The target is a bacterial xylose isomerase-like TIM barrel domain-containing protein.

Target sequence: MIKLGICNEMFQGWNIGEVFRFAGSLGYDGVEVAPFTLADSVEEISQERRKEIRAEAEDAGVEVVGLHWLFVKPEGLHLNHPDDKIRNRTRDYLLRLIDFCGDLGGRTMVVGSPKQRNILEGQTYRDTYMRTLEVLRSVLPEAEARGVVLCLEALDPHQTNFLTDTEEAMRLVRDLDHPNLRTMVDIRSAWFGEKEEVPEVIRRVGPYISHVHANDANRLGPGMGQVDFGPIAEALREVGYEGYVSVEVFDFSPGPEKIARRSLEYLRRFF

Starting minibinder sequence: MIDDAEEVRAEARYRAVRRELKDRILNGRYGMAELLDLADDYIAAFRAVFGDDGSNAISYFRSLLQQRQ

Predicted starting complex, target first:
């Protein structure tokens, strides 16, 4: 059964417990957490605080889905940087994020962060690809140990020049051939970046989809723009998807409460 | 919302041009004049949808060329 989640960063000024309680009161199954909303680095979040966060989610009747916006903070991270020091620092932080995700009871980590994965000036696609592959390979044992799935997020060409569709993301997934590395579909990114219509993308990569971000072409919540989620939901069911469809928006202007209510109401028509 | 039809058309054009760009480059189906025309079309369509200076459009174009075997 597909579960519905919501990403927390739109709730600006809210503590995470308030987000959990609000999402639970509306009927969301889970909350997906952007770490930068909690601290500049997850290393600053004590084991005691992690237990409290997990308990707050349980008390609110929601799961912690997992993490996204992984590399926005701290500054200076880059997944495939040619400088070994920067790349190793990023790898080490990814290990800390995997532990943090597991400590919160989360199972999904969205590897997006386009600015921290772009092909840097002077670098080639092949070198970028190989460095990314090596970093991912190095953290997969920890992801497996913590029961965390790393989901490579293809992002449209407006956002990045690397992993711009699921075809690119799937090259890494297939090369590494590891159950804790999968892909995902961000609906808006697929809308602009994929060769096929979104339902066809889902059918093509369906066995490898471990997460879905739900949004609309206009950067608002699902159902607030032109994207029809009916065929998308159909495709997800056809491939046997039983993970989260998690609301992630980029335009917060209608306010988080309105976005959350309307997105849930719309998505429940299909899920 | 008043410009929804124009946004839909711009988005449809962008998606079509991007699809053509990717197919032509990755499958090696272009001459130099066609490549320059296609790049111009892509940049224009990209800017019509995203409203920025188009630097990411050039960056994407370069990435496609590098992926080509």
């Amino acid at each position: 059964m597909i579960k519905l989640g919501i990403c927390n960063e739109m709730f600006q000024g809210w503590n995470i417990g308030e987000v959990f309680r609000f999402a639970g009161s509306l009927g969301y199954d889970g909350v997906e957490v952007a770490p930068f909303t909690l601290a500049d680095s997850v290393e600053e979040i004590s084991q005691e605080r992690r237990k409290e966060i997990r308990a707050e989610a349980e008390d609110a009747g929601v799961e912690v889905v997992g993490l996204h916006w992984l590399f926005v903070k701290p500054e200076g991270l880059h997944l495939n940087h040619p400088d070994d020091k920067i790349r190793n620092r990023t790898r080490d932080y990814l290990l800390r994020l995997i532990d943090f995700c597991g400590d919160l009871g989360g199972r999904t980590m969205v590897v997006g962060s386009p600015k921290q994965r772009n092909i840097l000036e002077g670098q080639t696609y092949r070198d970028t690809y190989m460095r990314t592959l090596e970093v991912l390979r190095s953290v997969l044992p920890e992801a497996e140990a913590r029961g965390v799935v790393l989901c490579l997020e293809a992002l449209d060409p407006h956002q990045t020049n690397f992993l711009t569709d699921t075809e690119e993301a799937m090259r890494l997934v297939r090369d590494l051939d590891h159950p804790n590395l999968r892909t995902m579909v961000d609906i808006r990114s697929a809308w602009f970046g994929e060769k096929e219509e979104v339902p066809e993308v889902i059918r093509r990569v369906g066995p490898y989809i471990s997460h879905v971000h739900a949004n609309d072409a206009n950067r608002l919540g699902p159902g607030m723009g032109q994207v029809d989620f009916g065929p998308i939901a159909e495709a997800l069911r056809e491939v046997g998807y039983e993970g989260y469809v998690s609301v992630e928006v980029f335009d917060f202007s209608p306010g988080p409460e309105k976005i959350a209510r309307r997105s849930l109401e719309y998505l429940r028509r299909f899920f | 919302m008043i410009d929804d039809a124009e946004e839909v058309r711009a988005e449809a054009r962008y998606r079509a041009v991007r699809r053509e760009l990717k197919d032509r480059i990755l499958n090696g189906r272009y001459g130099m004049a066609e490549l320059l025309d296609l790049a111009d079309d892509y940049i224009a369509a990209f800017r019509a949808v995203f409203g920025d200076d188009g630097s990411n459009a050039i960056s994407y174009f370069r990435s496609l060329l590098q992926q080509r075997q």

Every structure and outcome here comes from prediction, and none has been measured.

## Trial 1: D52T+Y60L

D52T+Y60L underperforms the starting design by a wide margin in silico. Originally, the binder's loop residue Asp52 hydrogen-bonds to target His158, while Tyr60 on helix 3 rests against target Pro157 and Thr164. The variant cannot be placed reliably, so its contacts are unknown. Shorter reach at 52 or the loss of a broad ring at 60 could be responsible.

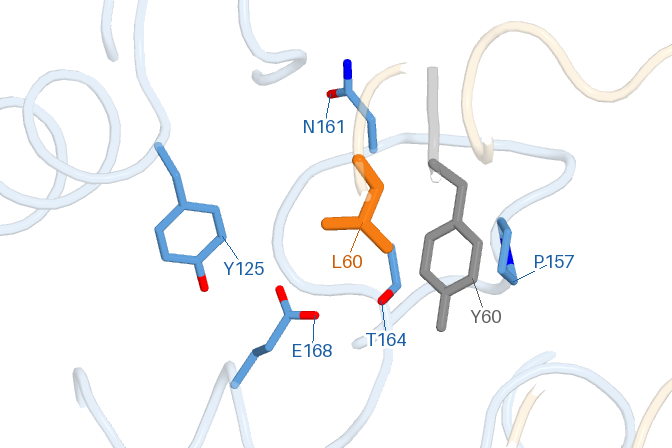
Y60L near target Pro157 and Thr164, with the old side chain in gray, the new one in orange and target residues in blue. Here and below, any dashes link polar atoms that lie close in one sampled model; the text counts only contacts that most of the models share.

## Trial 2: F46Y+Q66E

With F46Y+Q66E, the design underperforms in silico. On binder helix 2, Tyr46 meets target His158 just as phenylalanine does. On helix 3, Glu66 keeps glutamine's hydrogen bond to the backbone of target Tyr125, but leans on that residue instead of Thr124. Binder Asn56 also stops packing against target His158, and binder Ser59 loses its hydrogen bond to target Asn161, suggesting that helix 3 sits less snugly.

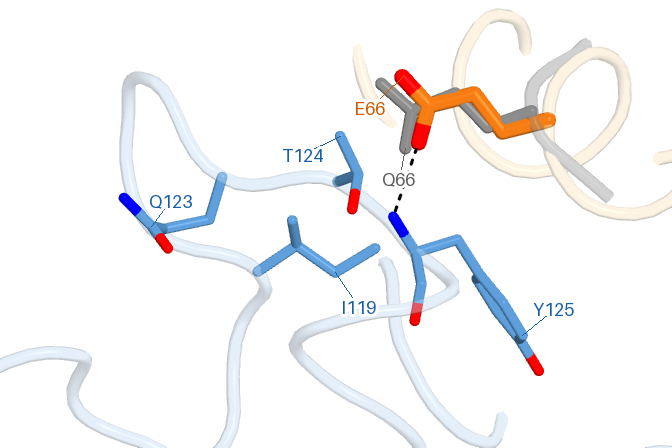
Q66E beside target Thr124 and Tyr125.

## Trial 3: Y14F+Q67R

The Y14F+Q67R variant underperforms the running best in silico. Binder Phe14, on helix 1, retains tyrosine's contact with target Phe192. At the end of helix 3, Arg67 still lies against target Tyr125 and Glu168 and adds salt bridges to Asp165 and Glu168. However, glutamine's hydrogen bond to target Arg171 gives way to a close pairing of positive charges. That repulsion may outweigh the gains, though contacts also shift around binder Arg18 and Lys22.

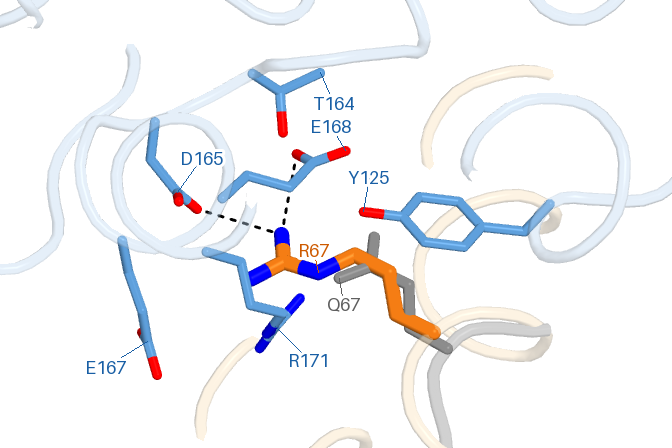
Q67R among target Tyr125, Asp165, Glu168 and Arg171.

## Trial 4: E11D+R15M

In silico, E11D+R15M underperforms. Both positions are on binder helix 1. Asp11 preserves glutamate's contact with target Phe192 and its hydrogen bond to Gln226. Met15 lies against target Trp191 and Phe192, but cannot reproduce arginine's hydrogen bond to the Trp191 backbone or its salt bridge with Glu197. Those losses are the likelier cost, even though binder Arg19 gains a bond to the backbone of target Glu194.

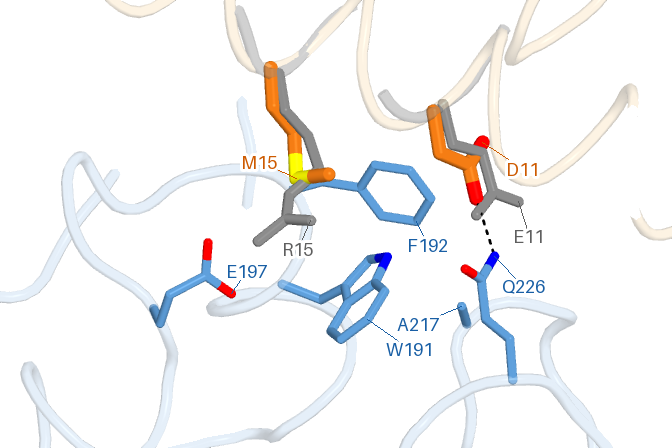
E11D+R15M with target Trp191, Phe192, Glu197 and Gln226.

## Trial 5: Y42I+F46W

Y42I+F46W, both on binder helix 2, underperforms heavily in silico. Tyr42 only grazes target Pro157, and isoleucine makes no lasting contact. Trp46 extends phenylalanine's contact with target His158 to include Pro157, while binder Arg18 loses its packing with Pro157 and binder Asn56 with His158. The bulky indole may crowd its neighbors, or losing Tyr42 may disturb the binder's own fold.

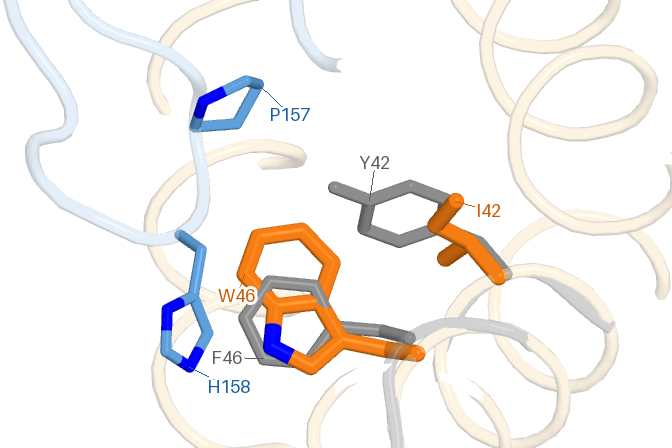
Y42I+F46W next to target Pro157 and His158.

## Trial 6: V8R+N56A

V8R+N56A performs about level with the running best in silico and is not carried forward. On binder helix 1, the longer Arg8 settles against target Gln226, which valine only brushes. On helix 3, Ala56 stays in contact with target His158 but gives up asparagine's hydrogen bond to its backbone. Either both changes matter little or their effects cancel.

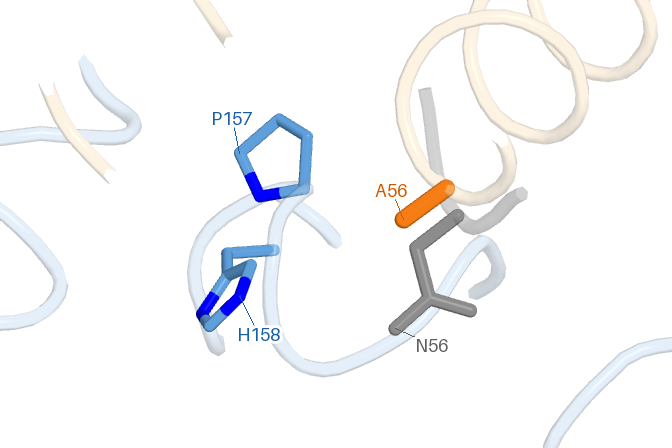
N56A alongside target Pro157 and His158.

## Trial 7: Y14F+R18K

Combining Y14F+R18K on binder helix 1 gives a design that underperforms in silico. Phe14 again keeps the contact with target Phe192. Arg18 hydrogen-bonds to the backbone of target Phe192, Gly193 and Glu194, whereas lysine bonds only to Gly193, while still touching it and Pro157. The thinner network could matter, but Y14F also features in trial 3, so the missing hydroxyl is a suspect too.

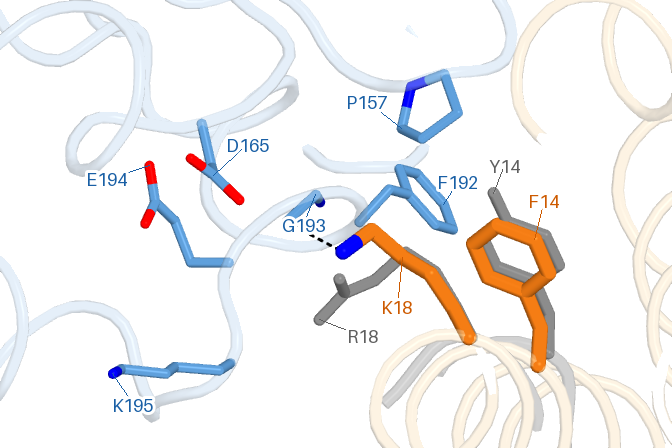
Y14F+R18K facing target Pro157, Phe192, Gly193 and Glu194.

## Trial 8: E11P+V49N

The design carrying E11P+V49N underperforms severely in silico, and no dependable binding arrangement emerges. In the running best, binder Glu11 and Val49 flank target Phe192 from helices 1 and 2, and Glu11 also bonds to target Gln226. Proline tends to break helices, and asparagine puts a polar amide where valine offers a nonpolar surface. Either could spoil the seat for Phe192.

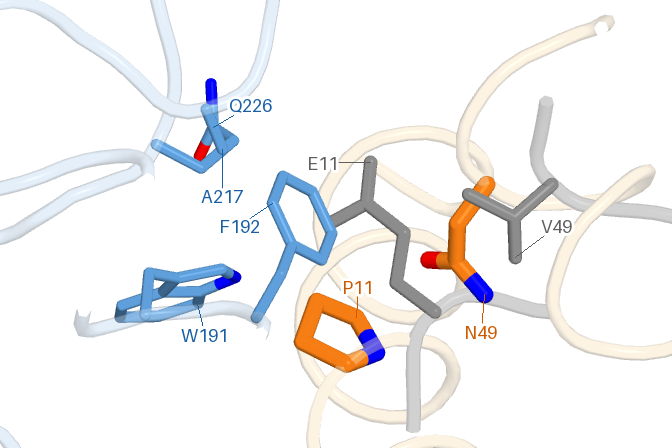
E11P+V49N around target Phe192 and Gln226.

## Trial 9: R15E+S59Y

R15E+S59Y also underperforms by a large margin in silico, leaving the binder's position uncertain. Binder Arg15 normally engages target Trp191 and pairs with Glu197, so glutamate would presumably turn attraction into repulsion. On helix 3, the small Ser59 hydrogen-bonds to target Asn161, in a space where tyrosine may not fit. The trial cannot separate these explanations.

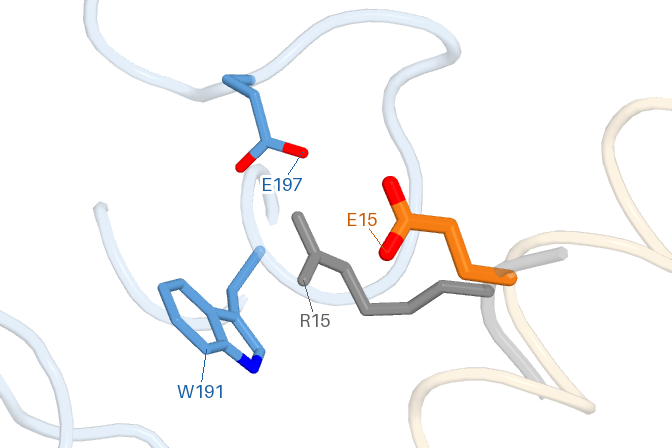
R15E near target Trp191 and Glu197.

## Trial 10: F50R+Q67L

After F50R+Q67L, the design greatly underperforms in silico and has no trustworthy docked structure. Binder Phe50, on helix 2, spans target His158 and Phe192. Arginine would replace that flat nonpolar ring with a positive charge close to target Arg188. At binder position 67, leucine cannot supply glutamine's hydrogen bond to target Arg171. Both are plausible costs.

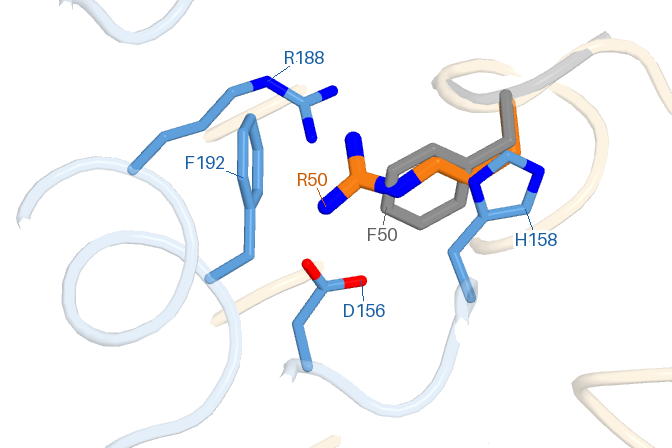
F50R overlaid on the running best's pose, with target Asp156, His158, Arg188 and Phe192.

## Trial 11: K22Y+Q67W

In silico, K22Y+Q67W underperforms drastically, again without a reliable placement. Lys22 on binder helix 1 forms salt bridges with target Asp165 and Glu167, which neutral tyrosine cannot do. Tryptophan is much bulkier than binder Gln67 and lacks the carbonyl that can accept a hydrogen bond from target Arg171. Aromatic rings may be a poor match for these charged patches.

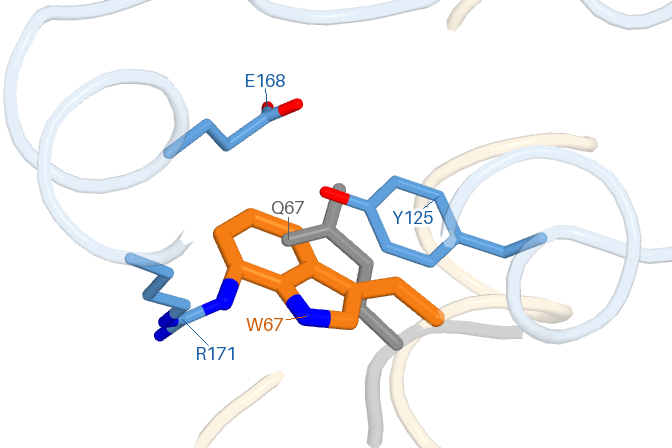
Q67W beside target Tyr125, Glu168 and Arg171.

## Trial 12: F46L+Q66N

F46L+Q66N underperforms the running best sharply in silico. Binder Leu46 still reaches target His158, as phenylalanine does. Binder Asn66, a carbon shorter than glutamine, only skims target Thr124 and Tyr125 and loses the hydrogen bond to the Tyr125 backbone. Insufficient reach at 66 is the visible defect, although leucine's branched shape may contribute.

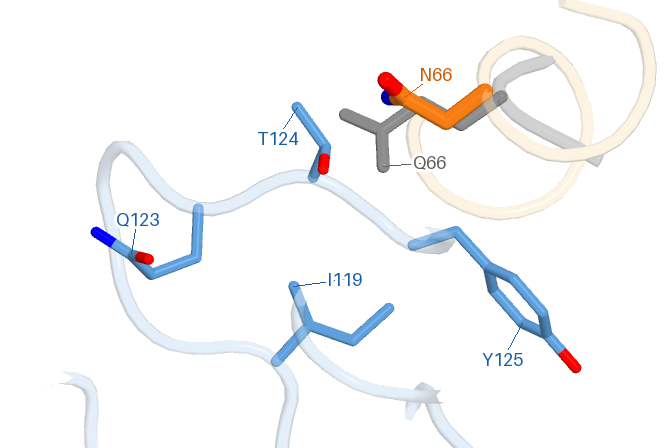
Q66N opposite target Thr124 and Tyr125.

## Trial 13: F50W+S63E

The pair F50W+S63E underperforms by a long way in silico. Binder Trp50 retains phenylalanine's partners, target His158 and Phe192. On helix 3, Glu63 touches target Ile119 and Tyr125 as well as Asn161, but loses serine's hydrogen bond to the Asn161 backbone and brings negative charge near target Glu168. Binder Gln66 also comes away from target Thr124. The wider contact may not compensate for poorer polar matching.

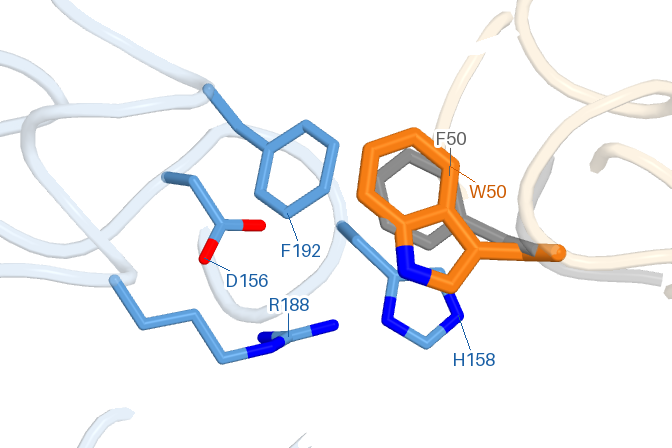
F50W with target His158, Arg188 and Phe192.

## Trial 14: M32E+F46M

M32E+F46M outperforms the starting design in silico and becomes the running best. Both replacements are on binder helix 2, but neither Met32 nor Glu32 has sustained contact with the target. Met46 reaches target Pro157 as well as His158. Binder Asp52 trades its hydrogen bond to His158 for packing, and binder Asn56 loses its bond to the His158 backbone.

Tryptophan at 46 also reaches Pro157, so that contact alone does not explain the gain. Flexible, unbranched methionine may fit this target loop more comfortably than a ring or leucine, though Glu32 could help through the binder's own fold.

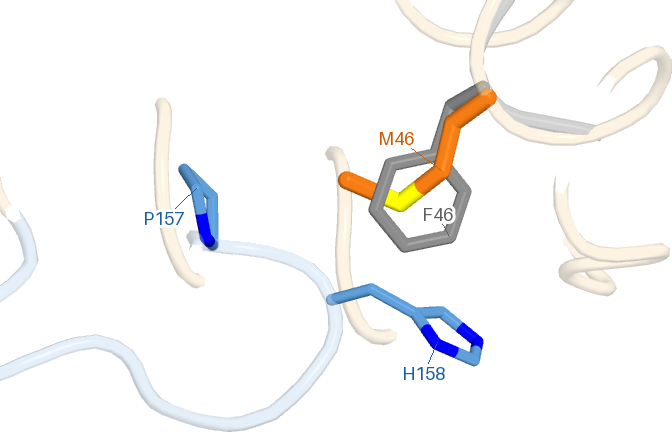
F46M against target Pro157 and His158.

## Trial 15: R18Q+R19G

Added to the new running best, R18Q+R19G roughly ties it in silico and is not kept. Binder Arg18 now touches target Pro157 and Gly193, bonds to the Gly193 backbone and forms a salt bridge with Asp165. Glutamine retains only the Gly193 interactions. Next along helix 1, Gly19 loses arginine's hydrogen bond to the backbone of target Lys195 and scarcely contacts it. Binder Lys22 gains a backbone bond to target Gly193 while releasing Glu167. Neither arginine appears indispensable.

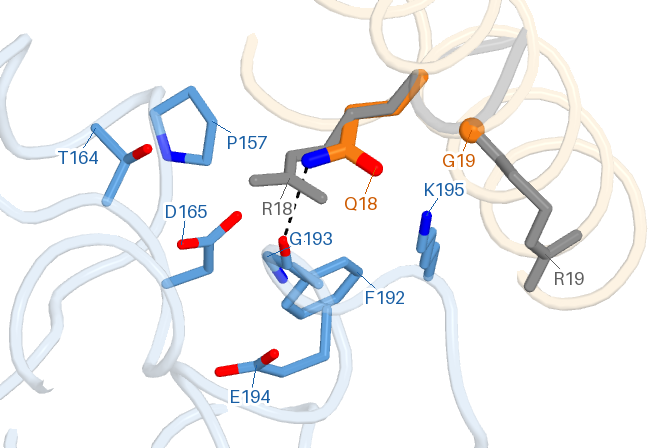
R18Q+R19G near target Pro157, Asp165, Gly193 and Lys195.

## Trial 16: V8I+F50L

With V8I+F50L, the binder underperforms the running best in silico. Its Ile8 merely brushes target Gln226, like valine, and its Leu50 keeps phenylalanine's contacts with target His158 and Phe192. Binder Asp52 and Asn56 recover their hydrogen bonds to His158, but binder Arg15 loses its bond to the target's Trp191 backbone and its salt bridge with Glu197. Leucine may fill the space less well, letting helix 1 shift.

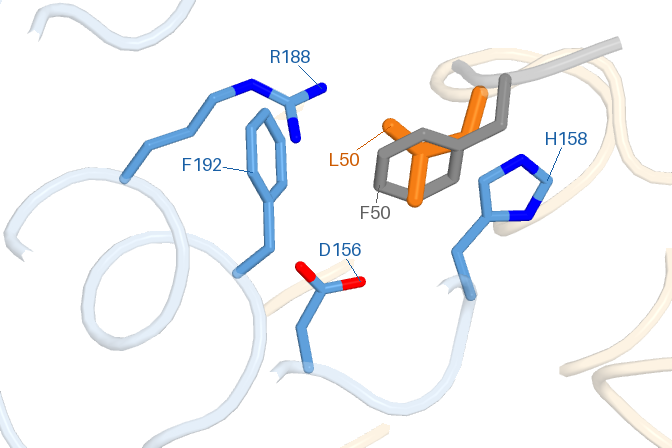
F50L near target His158 and Phe192.

## Trial 17: R18M+N56A

R18M+N56A outperforms the running best in silico, and both replacements are carried forward. Binder Met18 rests on target Gly193, giving up arginine's backbone hydrogen bond there, the Pro157 contact and the Asp165 salt bridge. Binder Ala56 touches target His158, as asparagine does. Binder Arg19 moves its backbone bonding from target Lys195 to Glu194 and Glu196, while binder Lys22 releases target Glu167 and bonds to the Gly193 backbone.

Methionine may let these neighbors settle better, although the same Lys22 shift brings no net gain in trial 15. Alanine favors helices and could stabilize helix 3. Neither replacement is tested alone, so the credit stays with the pair.

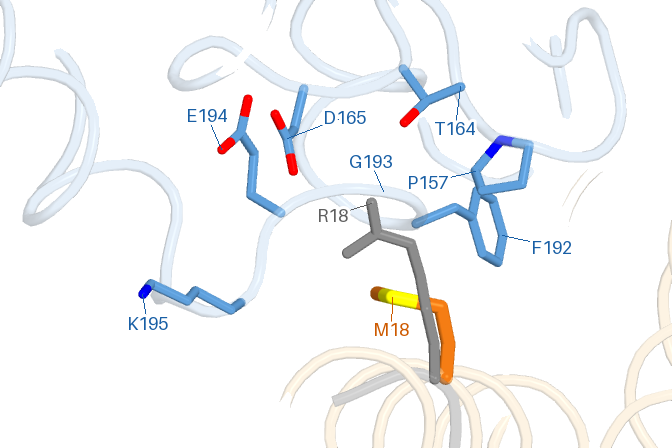
R18M among target Pro157, Asp165 and Gly193.

## The overall best design

The best design carries R18M+M32E+F46M+N56A. It outperforms the start by a wide margin in silico, with a confidently predicted interface.

Final sequence: MIDDAEEVRAEARYRAVMRELKDRILNGRYGEAELLDLADDYIAAMRAVFGDDGSAAISYFRSLLQQRQ

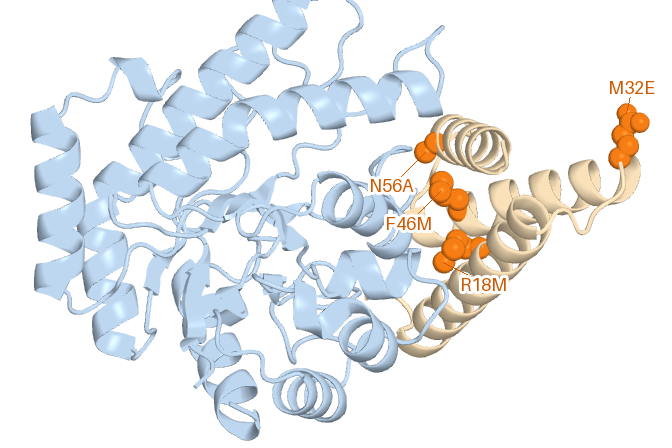
The whole final complex, with the target in pale blue, the binder in pale orange and side chains that differ from the start as orange spheres.

## What this target wants from a binder

The predictions favor a nonpolar seat for target Phe192, built from binder Tyr14, Val49 and Phe50 and edged by Glu11, which also bonds to target Gln226. Phe50 additionally meets target His158, and designs with arginine, tryptophan or leucine in its place all underperform. Around target Pro157 and His158, the preferred binder combination is flexible Met46, aromatic Tyr60 and small Ala56.

Along binder helix 1, the models favor positive side chains facing the target's acids: Arg15 and Arg19 toward Glu197, and Lys22 toward Asp165. Arg19 appears more negotiable than Arg15. Position 18 needs no charge, and methionine against target Gly193 serves well.

Along binder helix 3, neutral polar side chains of matching length are favored: serines at 59 and 63 for target Asn161, Gln66 for the Tyr125 backbone, and Gln67 between Glu168 and Arg171.

Since every replacement is tried in a pair, the warnings are inferences. The predictions argue against like charges near target Glu168, Arg171 or Glu197, proline within binder helix 1, tryptophan at binder positions 46, 50 or 67, and a shorter side chain at 66. Matching shape and charge appears to count for more than simply adding contacts.